# Fitting a minibinder to bacterial thioredoxin

This site on bacterial thioredoxin poses a problem of mixed chemistry. A small nonpolar patch of proline and valine lies among hydroxyl groups and charged side chains, with a tryptophan off to one side. A binder must cover the nonpolar surface while leaving polar groups either a partner or access to water.

Target sequence: MISEIKDTNFAEIIKSSSEPVVVDFWASWCGPCKMLAPVIDEISGEIGDKAKFFKLNVDENPVTSTQYKIASIPTVMVLKNGEVVDTLVGFRPKDAIKSVIEKHI

Starting minibinder, 80 residues: GMNEEEAYREFRRIYREELGGEEPDEEAIREGFREFMRRFREFKELAKKVGISEREFMRSFMRLVARREAHEFLARKRAQ

Predicted starting complex, target first:
Amino acid sequence: MISEIKDTNFAEIIKSSSEPVVVDFWASWCGPCKMLAPVIDEISGEIGDKAKFFKLNVDENPVTSTQYKIASIPTVMVLKNGEVVDTLVGFRPKDAIKSVIEKHI
Amino acid sequence: GMNEEEAYREFRRIYREELGGEEPDEEAIREGFREFMRRFREFKELAKKVGISEREFMRSFMRLVARREAHEFLARKRAQ
């Protein structure tokens, strides 16, 4: 459901998006990341076209992870007009994440 | 930045921290470090293009790989 974003297309996707972009930074070895994934899926369905949702595997995409100073995972990052407008570090319940995203819609 | 010997010592330190007291397999650490260096060289041109210094990229990427390699070692040990 949520598309992958990669080092090779990150800048273009961010630049071309007029809606807020939400990026879930994760890795396969991260248990809390796996617990967060269905929560993000649920939020994306509820928010619909008001934001774009992507996931980024930090093991496969170390350049973007470094560029945005991702020091721990999971991290949910919200970008608007090419700029980071919010960051949530660590596992958070659905309502907390959704509220942060909705501030930028 | 960091010379290769300094890089290895830092990689080992991060790897051991992730093990949480388990005794390391020193050969596994060295193999993980070799994999890190191979991948670091693969990605550093792209990192340069987006304005990340080599030192910053090495430090950030090393943490990710060392933690992953240690986690995979623990998973294999427990799956026996």
């Amino acid at each position: 459901m949520i598309s992958e974003i990669k080092d090779t297309n990150f800048a273009e996707i961010i630049k071309s998006s007029s809606e807020p972009v939400v990026v879930d930074f994760w890795a396969s070895w991260c248990g809390p990341c796996k617990m967060l994934a269905p929560v993000i899926d649920e939020i994306s369905g509820e928010i619909g076209d008001k934001a774009k949702f992507f996931k980024l595997n930090v093991d496969e995409n170390p350049v973007t992870s470094t560029q945005y100073k991702i020091a721990s995972i999971p991290t949910v990052m919200v970008l608007k007009n090419g700029e980071v407008v919010d960051t949530l570090v660590g596992f958070r319940p659905k309502d907390a994440i959704k509220s942060v995203i909705e501030k930028h819609i | 930045g960091m010379n290769e010997e300094e890089a290895y010592r830092e990689f080992r330190r991060i790897y051991r921290e992730e093990l949480g007291g388990e005794e390391p397999d020193e050969e596994a650490i060295r193999e993980g470090f070799r994999e890190f260096m191979r991948r670091f060289r693969e990605f550093k041109e792209l990192a340069k293009k987006v304005g990340i210094s080599e030192r910053e990229f090495m430090r950030s990427f090393m943490r990710l790989v060392a933690r992953r390699e240690a986690h995979e070692f623990l998973a294999r040990k427990r799956a026996q």

Helices 2 and 3 of the binder, with the loop between them, gather hydrophobic side chains around target P62, V63 and T66. Polar and charged side chains reach outward to target W29, D59 and K69. Throughout, residues belong to the binder unless marked as the target's.

All structures and shifts in binding described here are a computational model's predictions, not experimental observations. Each design is made from, and compared with, the working design: the best so far, initially the starting sequence.

## 1. I52W and E56L

Loop residue I52 rests against target V63, T66 and Q67, while E56 on helix 3 forms a salt bridge with target K69. Changing both gives a poorer predicted binder. W52 misses target V63, L56 finds no lasting partner, and S60 loses its hydrogen bond to target T66. Disturbed packing and the lost charge pair may both contribute.

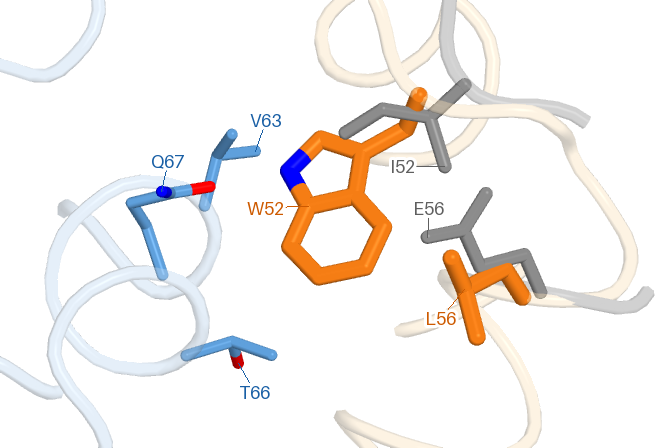
I52W and E56L near target V63, T66 and Q67, with the old binder laid onto the new pose; old side chains are gray, new ones orange and target residues blue. Only one of the repeated predictions is pictured each time, with dashes for its possible hydrogen bonds; some don't hold up in repeat predictions, and the text doesn't count them.

## 2. F61R and R67Y

On helix 3, F61 lies against target P62, and R67 grazes target A71. This design is less likely to bind, by the model. R61 keeps its contact and hydrogen-bonds to target S65 and the backbone of target V58, while Y67 meets target W29. However, L64 and H71 lose their packing. The new bonds may not repay the cost of partly burying a charge.

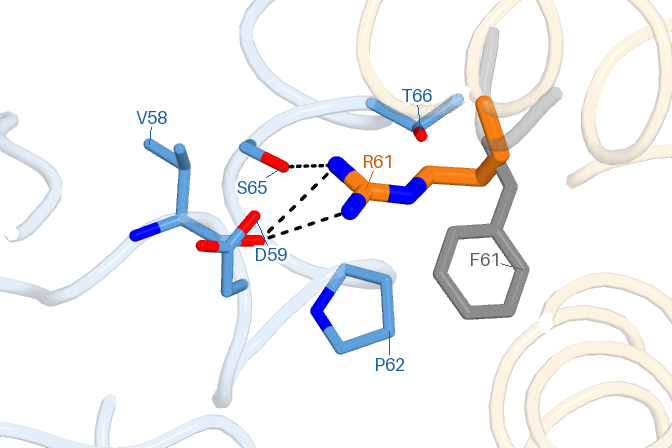
F61R with target V58, D59, P62, S65 and T66.

## 3. F57L and L64I

Also on helix 3, F57 covers target P62, V63 and T66, and L64 touches target V58. The result is about as likely to bind, by the model, and is not carried forward. L57 gives up target T66, while I64 still meets target V58. Both remain hydrophobic, though a loss at one position could mask a gain at the other.

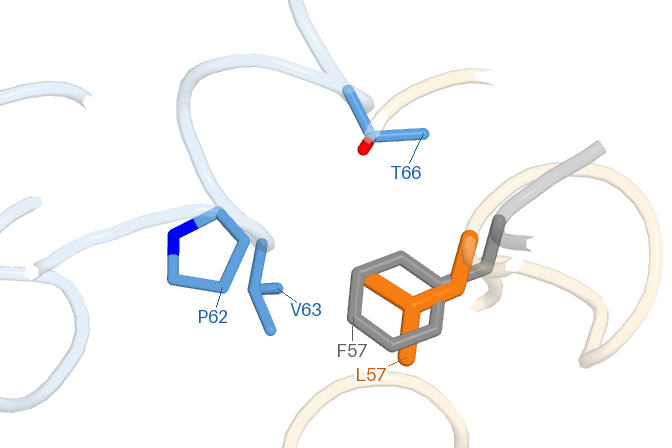
F57L beside target P62, V63 and T66.

## 4. F61S and R67K

These changes replace the ring against target P62 and the arginine that brushes target A71. The design is a poorer predicted binder. S61 only skims target T66, although K67 reaches target W29 and R68 gains a salt bridge with target D59. Losing nonpolar character at position 61 plausibly outweighs those additions.

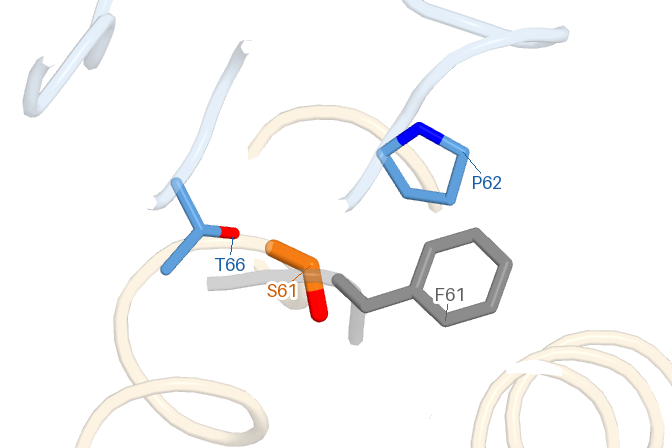
F61S near target P62 and T66.

## 5. F43I and I52T

F43 on helix 2 covers target P62 and V63, and I52 spans target V63, T66 and Q67. By the model, the variant is far less likely to bind. It cannot be placed reliably, so its contacts are unknown. Shrinking both side chains may leave target V63 poorly enclosed.

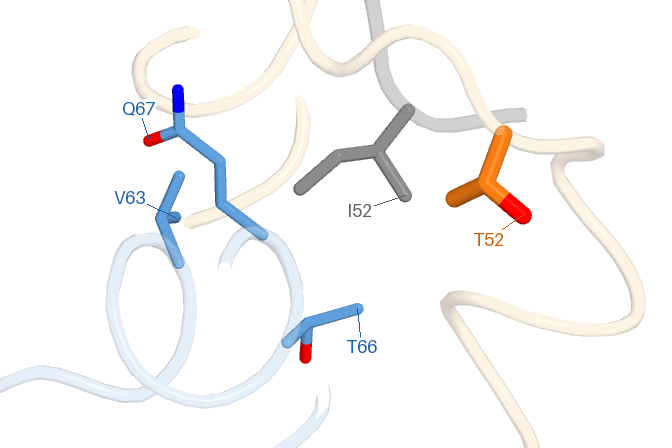
I52T, laid onto the earlier design's pose, with target V63, T66 and Q67.

## 6. F57H and R68I

F57 sits over target P62, V63 and T66, while R68, farther along helix 3, lies against target W29 and D59. A much poorer predicted binder results, with no dependable binding geometry. Histidine brings polarity to the nonpolar patch and isoleucine removes a positive charge beside an aspartate, so either could be responsible.

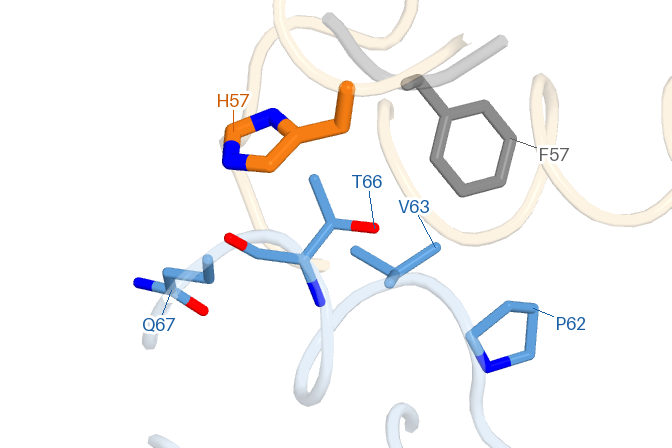
F57H, laid onto the earlier design's pose, with target P62, V63, T66 and Q67.

## 7. R39W and I52M

R39 on helix 2 hydrogen-bonds to the backbone of target D59, and I52 contacts target V63, T66 and Q67. The model makes this design far less likely to bind and settles on no convincing complex. Tryptophan may fail to reproduce arginine's hydrogen bond, and flexible methionine may fit less snugly than branched isoleucine.

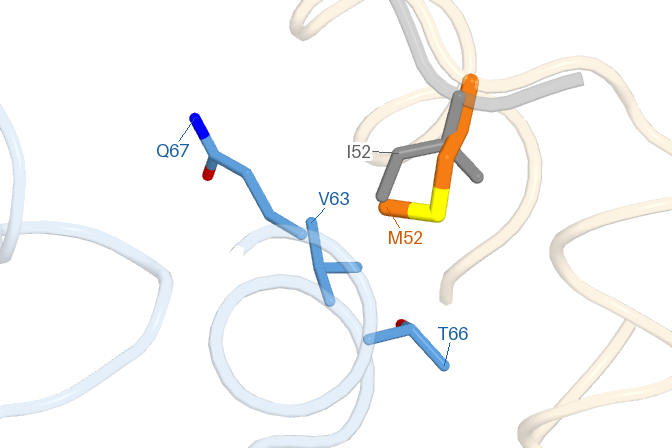
I52M beside target V63, T66 and Q67.

## 8. L46M and F57Y

L46 on helix 2 touches target D7 and V63, near where F57 covers target P62, V63 and T66. The pair yields a far poorer predicted binder, whose position on the target is uncertain. Tyrosine's hydroxyl could be buried without a partner, but this design alone cannot separate the changes.

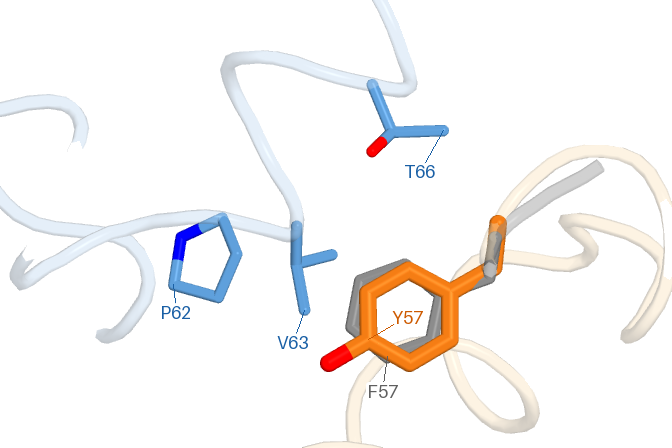
F57Y with target P62, V63 and T66.

## 9. R39Y and L64F

R39 bonds to the backbone of target D59, and L64 leans on target V58. With aromatic rings at both positions, the design is much less likely to bind, by the model. No trustworthy arrangement emerges. Tyrosine may forfeit the backbone bond, and phenylalanine may be too bulky for position 64.

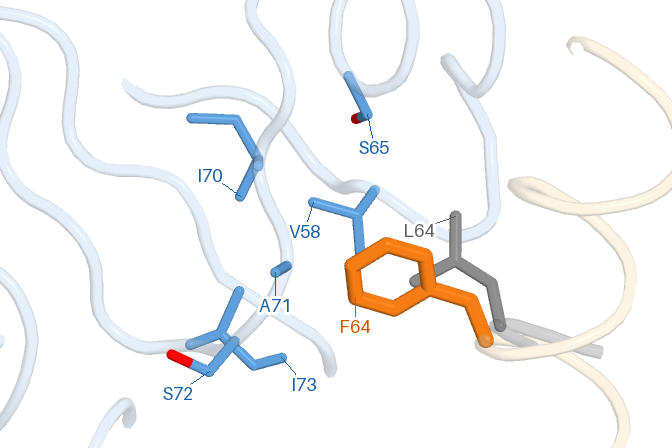
L64F among target V58, S65, I70, A71, S72 and I73.

## 10. F43L and F57Y

Both phenylalanines press on target P62 and V63, with F57 also reaching target T66. The variant is a far poorer predicted binder, and its contacts cannot be assigned with confidence. Sharing F57Y with design 8 casts suspicion on the hydroxyl, although losing the F43 ring may also matter.

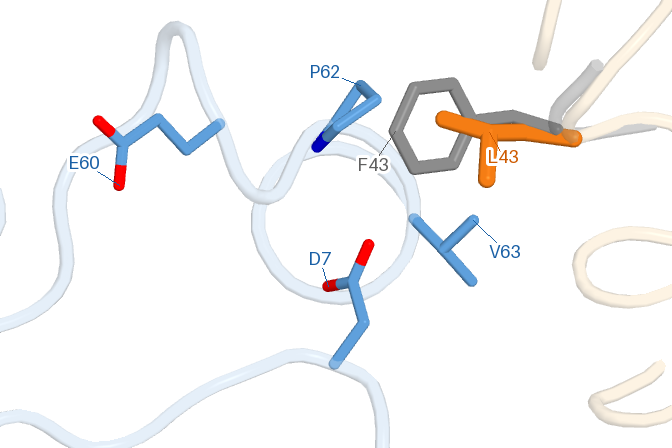
F43L near target D7, E60, P62 and V63.

## 11. L46M and L64I

L46 meets target D7 and V63, while L64 meets target V58. This combination is a better predicted binder and becomes the working design. M46 keeps the same partners, and I64 now spans target V58, D59 and P62. Branching nearer the backbone may suit this surface, though neither change is tested alone. Since methionine is acceptable here, F57Y looks the likelier problem in design 8.

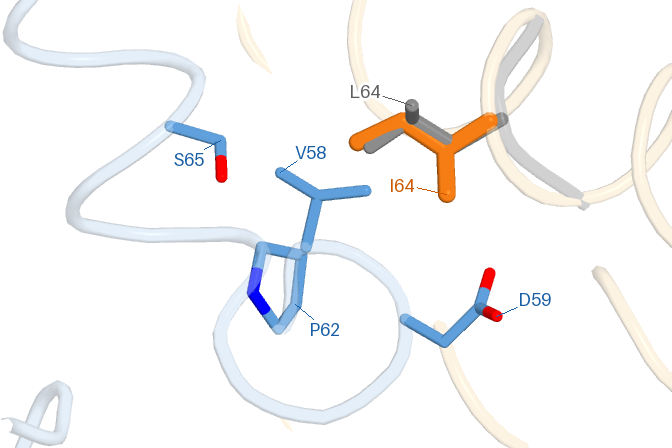
L64I with target V58, D59, P62 and S65.

## 12. F43H and R68K

F43 covers target P62 and V63. In the working design, R68 lies against target W29 and D59 and forms a salt bridge with the latter. The model rates the variant about equally likely to bind, and it is not kept. H43 loses target V63, while K68 retains both neighbors without the salt bridge. These losses do not explain the unchanged outcome.

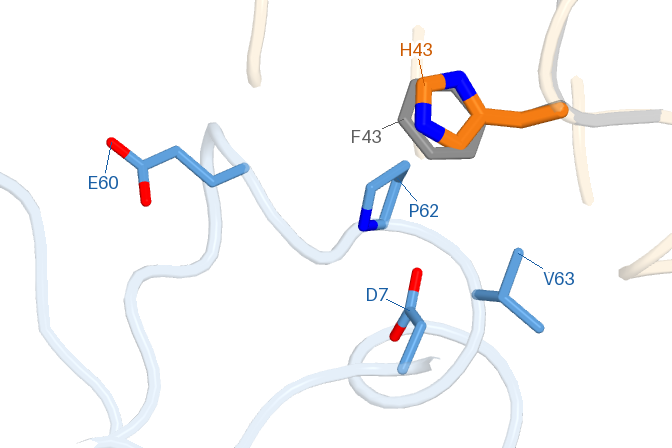
F43H near target D7, E60, P62 and V63.

## 13. F61V and R68K

F61 rests on target P62, and R68 contacts target W29 while pairing with target D59. The new design is more likely to bind, by the model, so both changes join the working design. Yet V61 only grazes target P62, K68 keeps its neighbors but lacks the salt bridge, and I64 leaves target V58 and D59. The contacts do not account for the gain. Valine does keep position 61 nonpolar, unlike arginine or serine, which may be relevant.

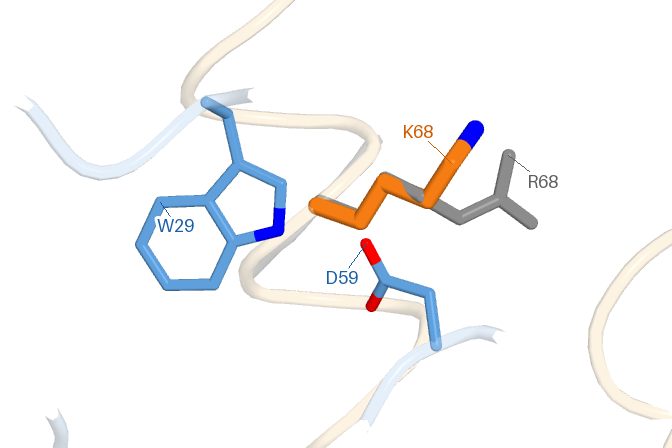
R68K beside target W29 and D59.

## 14. F43H and K44A

F43 lies over target P62 and V63, whereas its neighbor K44 has no persistent target contact. The outcome is a poorer predicted binder. H43 again loses target V63, A44 stays unengaged, and M46 picks up target T8. Thinner cover of the nonpolar patch is a plausible cost, perhaps offset by R68K in design 12, but K44A could also act indirectly.

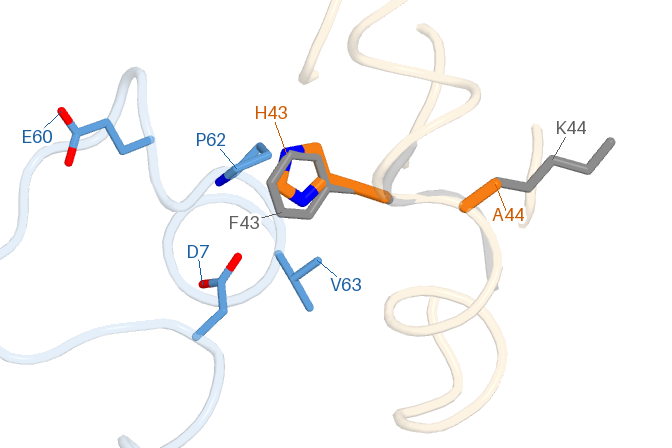
F43H and K44A with target D7, E60, P62 and V63.

## 15. I52Q and S60N

I52 nestles against target V63, T66 and Q67, and S60 on helix 3 hydrogen-bonds to target T66. By the model, this design is far less likely to bind. Even so, Q52 hydrogen-bonds to the backbone of target V63, and N60 to target S65, T66 and the backbone of target P62. Amides must shed water to make such bonds, and that cost may exceed the return, especially where a hydrophobic residue is replaced.

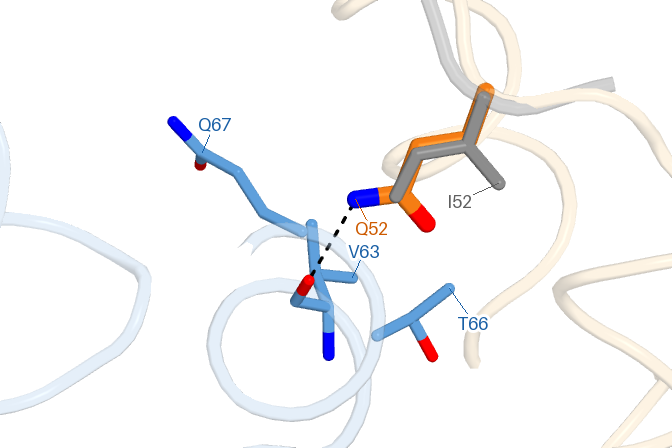
I52Q beside target V63, T66 and Q67.

## 16. F43H and R63M

F43 contacts target P62 and V63, while R63 on helix 3 has no stable partner on the target. Together the changes make a much poorer predicted binder. H43 holds only target P62, and M63 makes no lasting contact. M46 gains target T8, but R67 loses the contact with target W29 that it has in the working design. The drop exceeds those with other F43H designs, suggesting an indirect role for R63, perhaps through charge or the positioning of R67.

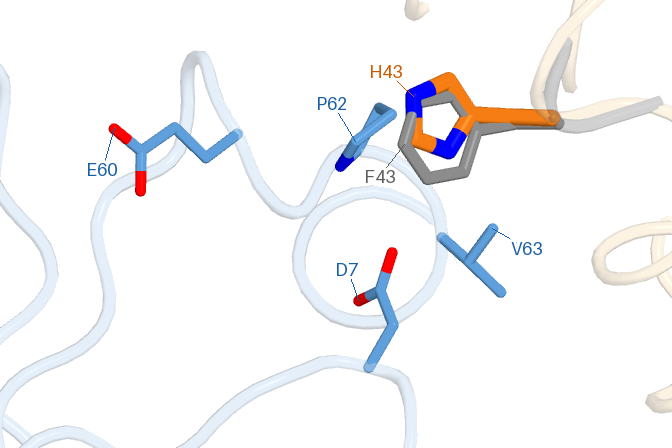
F43H among target D7, E60, P62 and V63.

## 17. F57L and I64L

F57 spans target P62, V63 and T66, and I64 touches target P62. The model finds this variant much less likely to bind. L57 merely brushes target P62 and T66, and L64 shifts to target V58. R63 gains target A71, while R67 leaves target W29. Both changes withdraw from the proline, which may explain why F57L is tolerated alongside I64 in design 3, where F61 is also present, but not here.

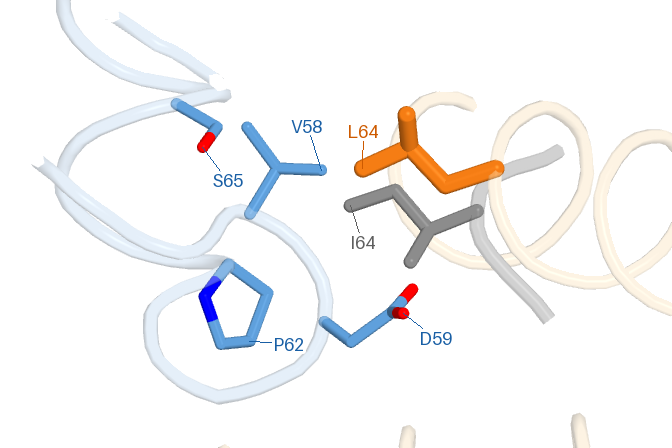
I64L with target V58, D59, P62 and S65.

## 18. M46I and E56K

M46 reaches target D7 and V63, while E56 touches target T66 and forms a salt bridge with target K69. This is a far poorer predicted binder. I46 keeps only target V63, and K56 only target T66. Replacing an attractive charge pair with like charges probably hurts, and isoleucine's shorter reach may add to the loss.

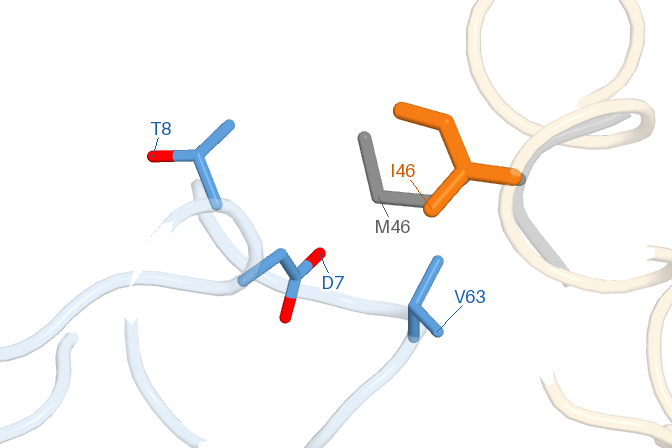
M46I near target D7, T8 and V63.

## What this target wants from a binder

The best overall is design 13, which carries L46M, F61V, L64I and R68K and is a far better predicted binder than the start.

Final sequence: GMNEEEAYREFRRIYREELGGEEPDEEAIREGFREFMRRFREFKEMAKKVGISEREFMRSVMRIVARKEAHEFLARKRAQ

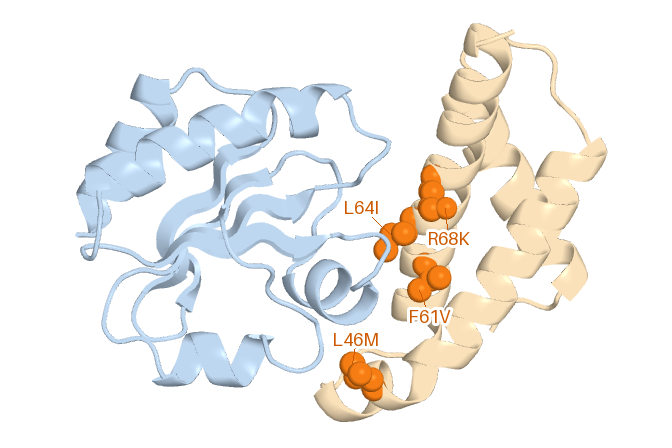
The whole final complex, with the target pale blue, the binder pale orange and side chains that differ from the start as orange spheres.

The predictions favor hydrophobic cover over target P62, V63 and T66: phenylalanines at binder positions 43 and 57, methionine at 46, and isoleucines at 52 and 64. Position 61 can be as small as valine, while designs with polar residues there fare worse. Because changes come in pairs, these individual preferences remain inferences.

Around that core, the predictions favor matched polar partners: R39 for the backbone of target D59, E56 for target K69, and a small S60 for target T66. R67, K68 and H71 gather against target W29, with R67 also hydrogen-bonding to the backbone of target A71 and K68 lying beside target D59.

The predictions disfavor polar rings at 57, aromatic replacements at 39, loss of the negative charge at 56, and substitutes for I52, whether bulkier, more flexible or more polar. Above all, they favor keeping the nonpolar patch closely covered over trading that cover for extra hydrogen bonds.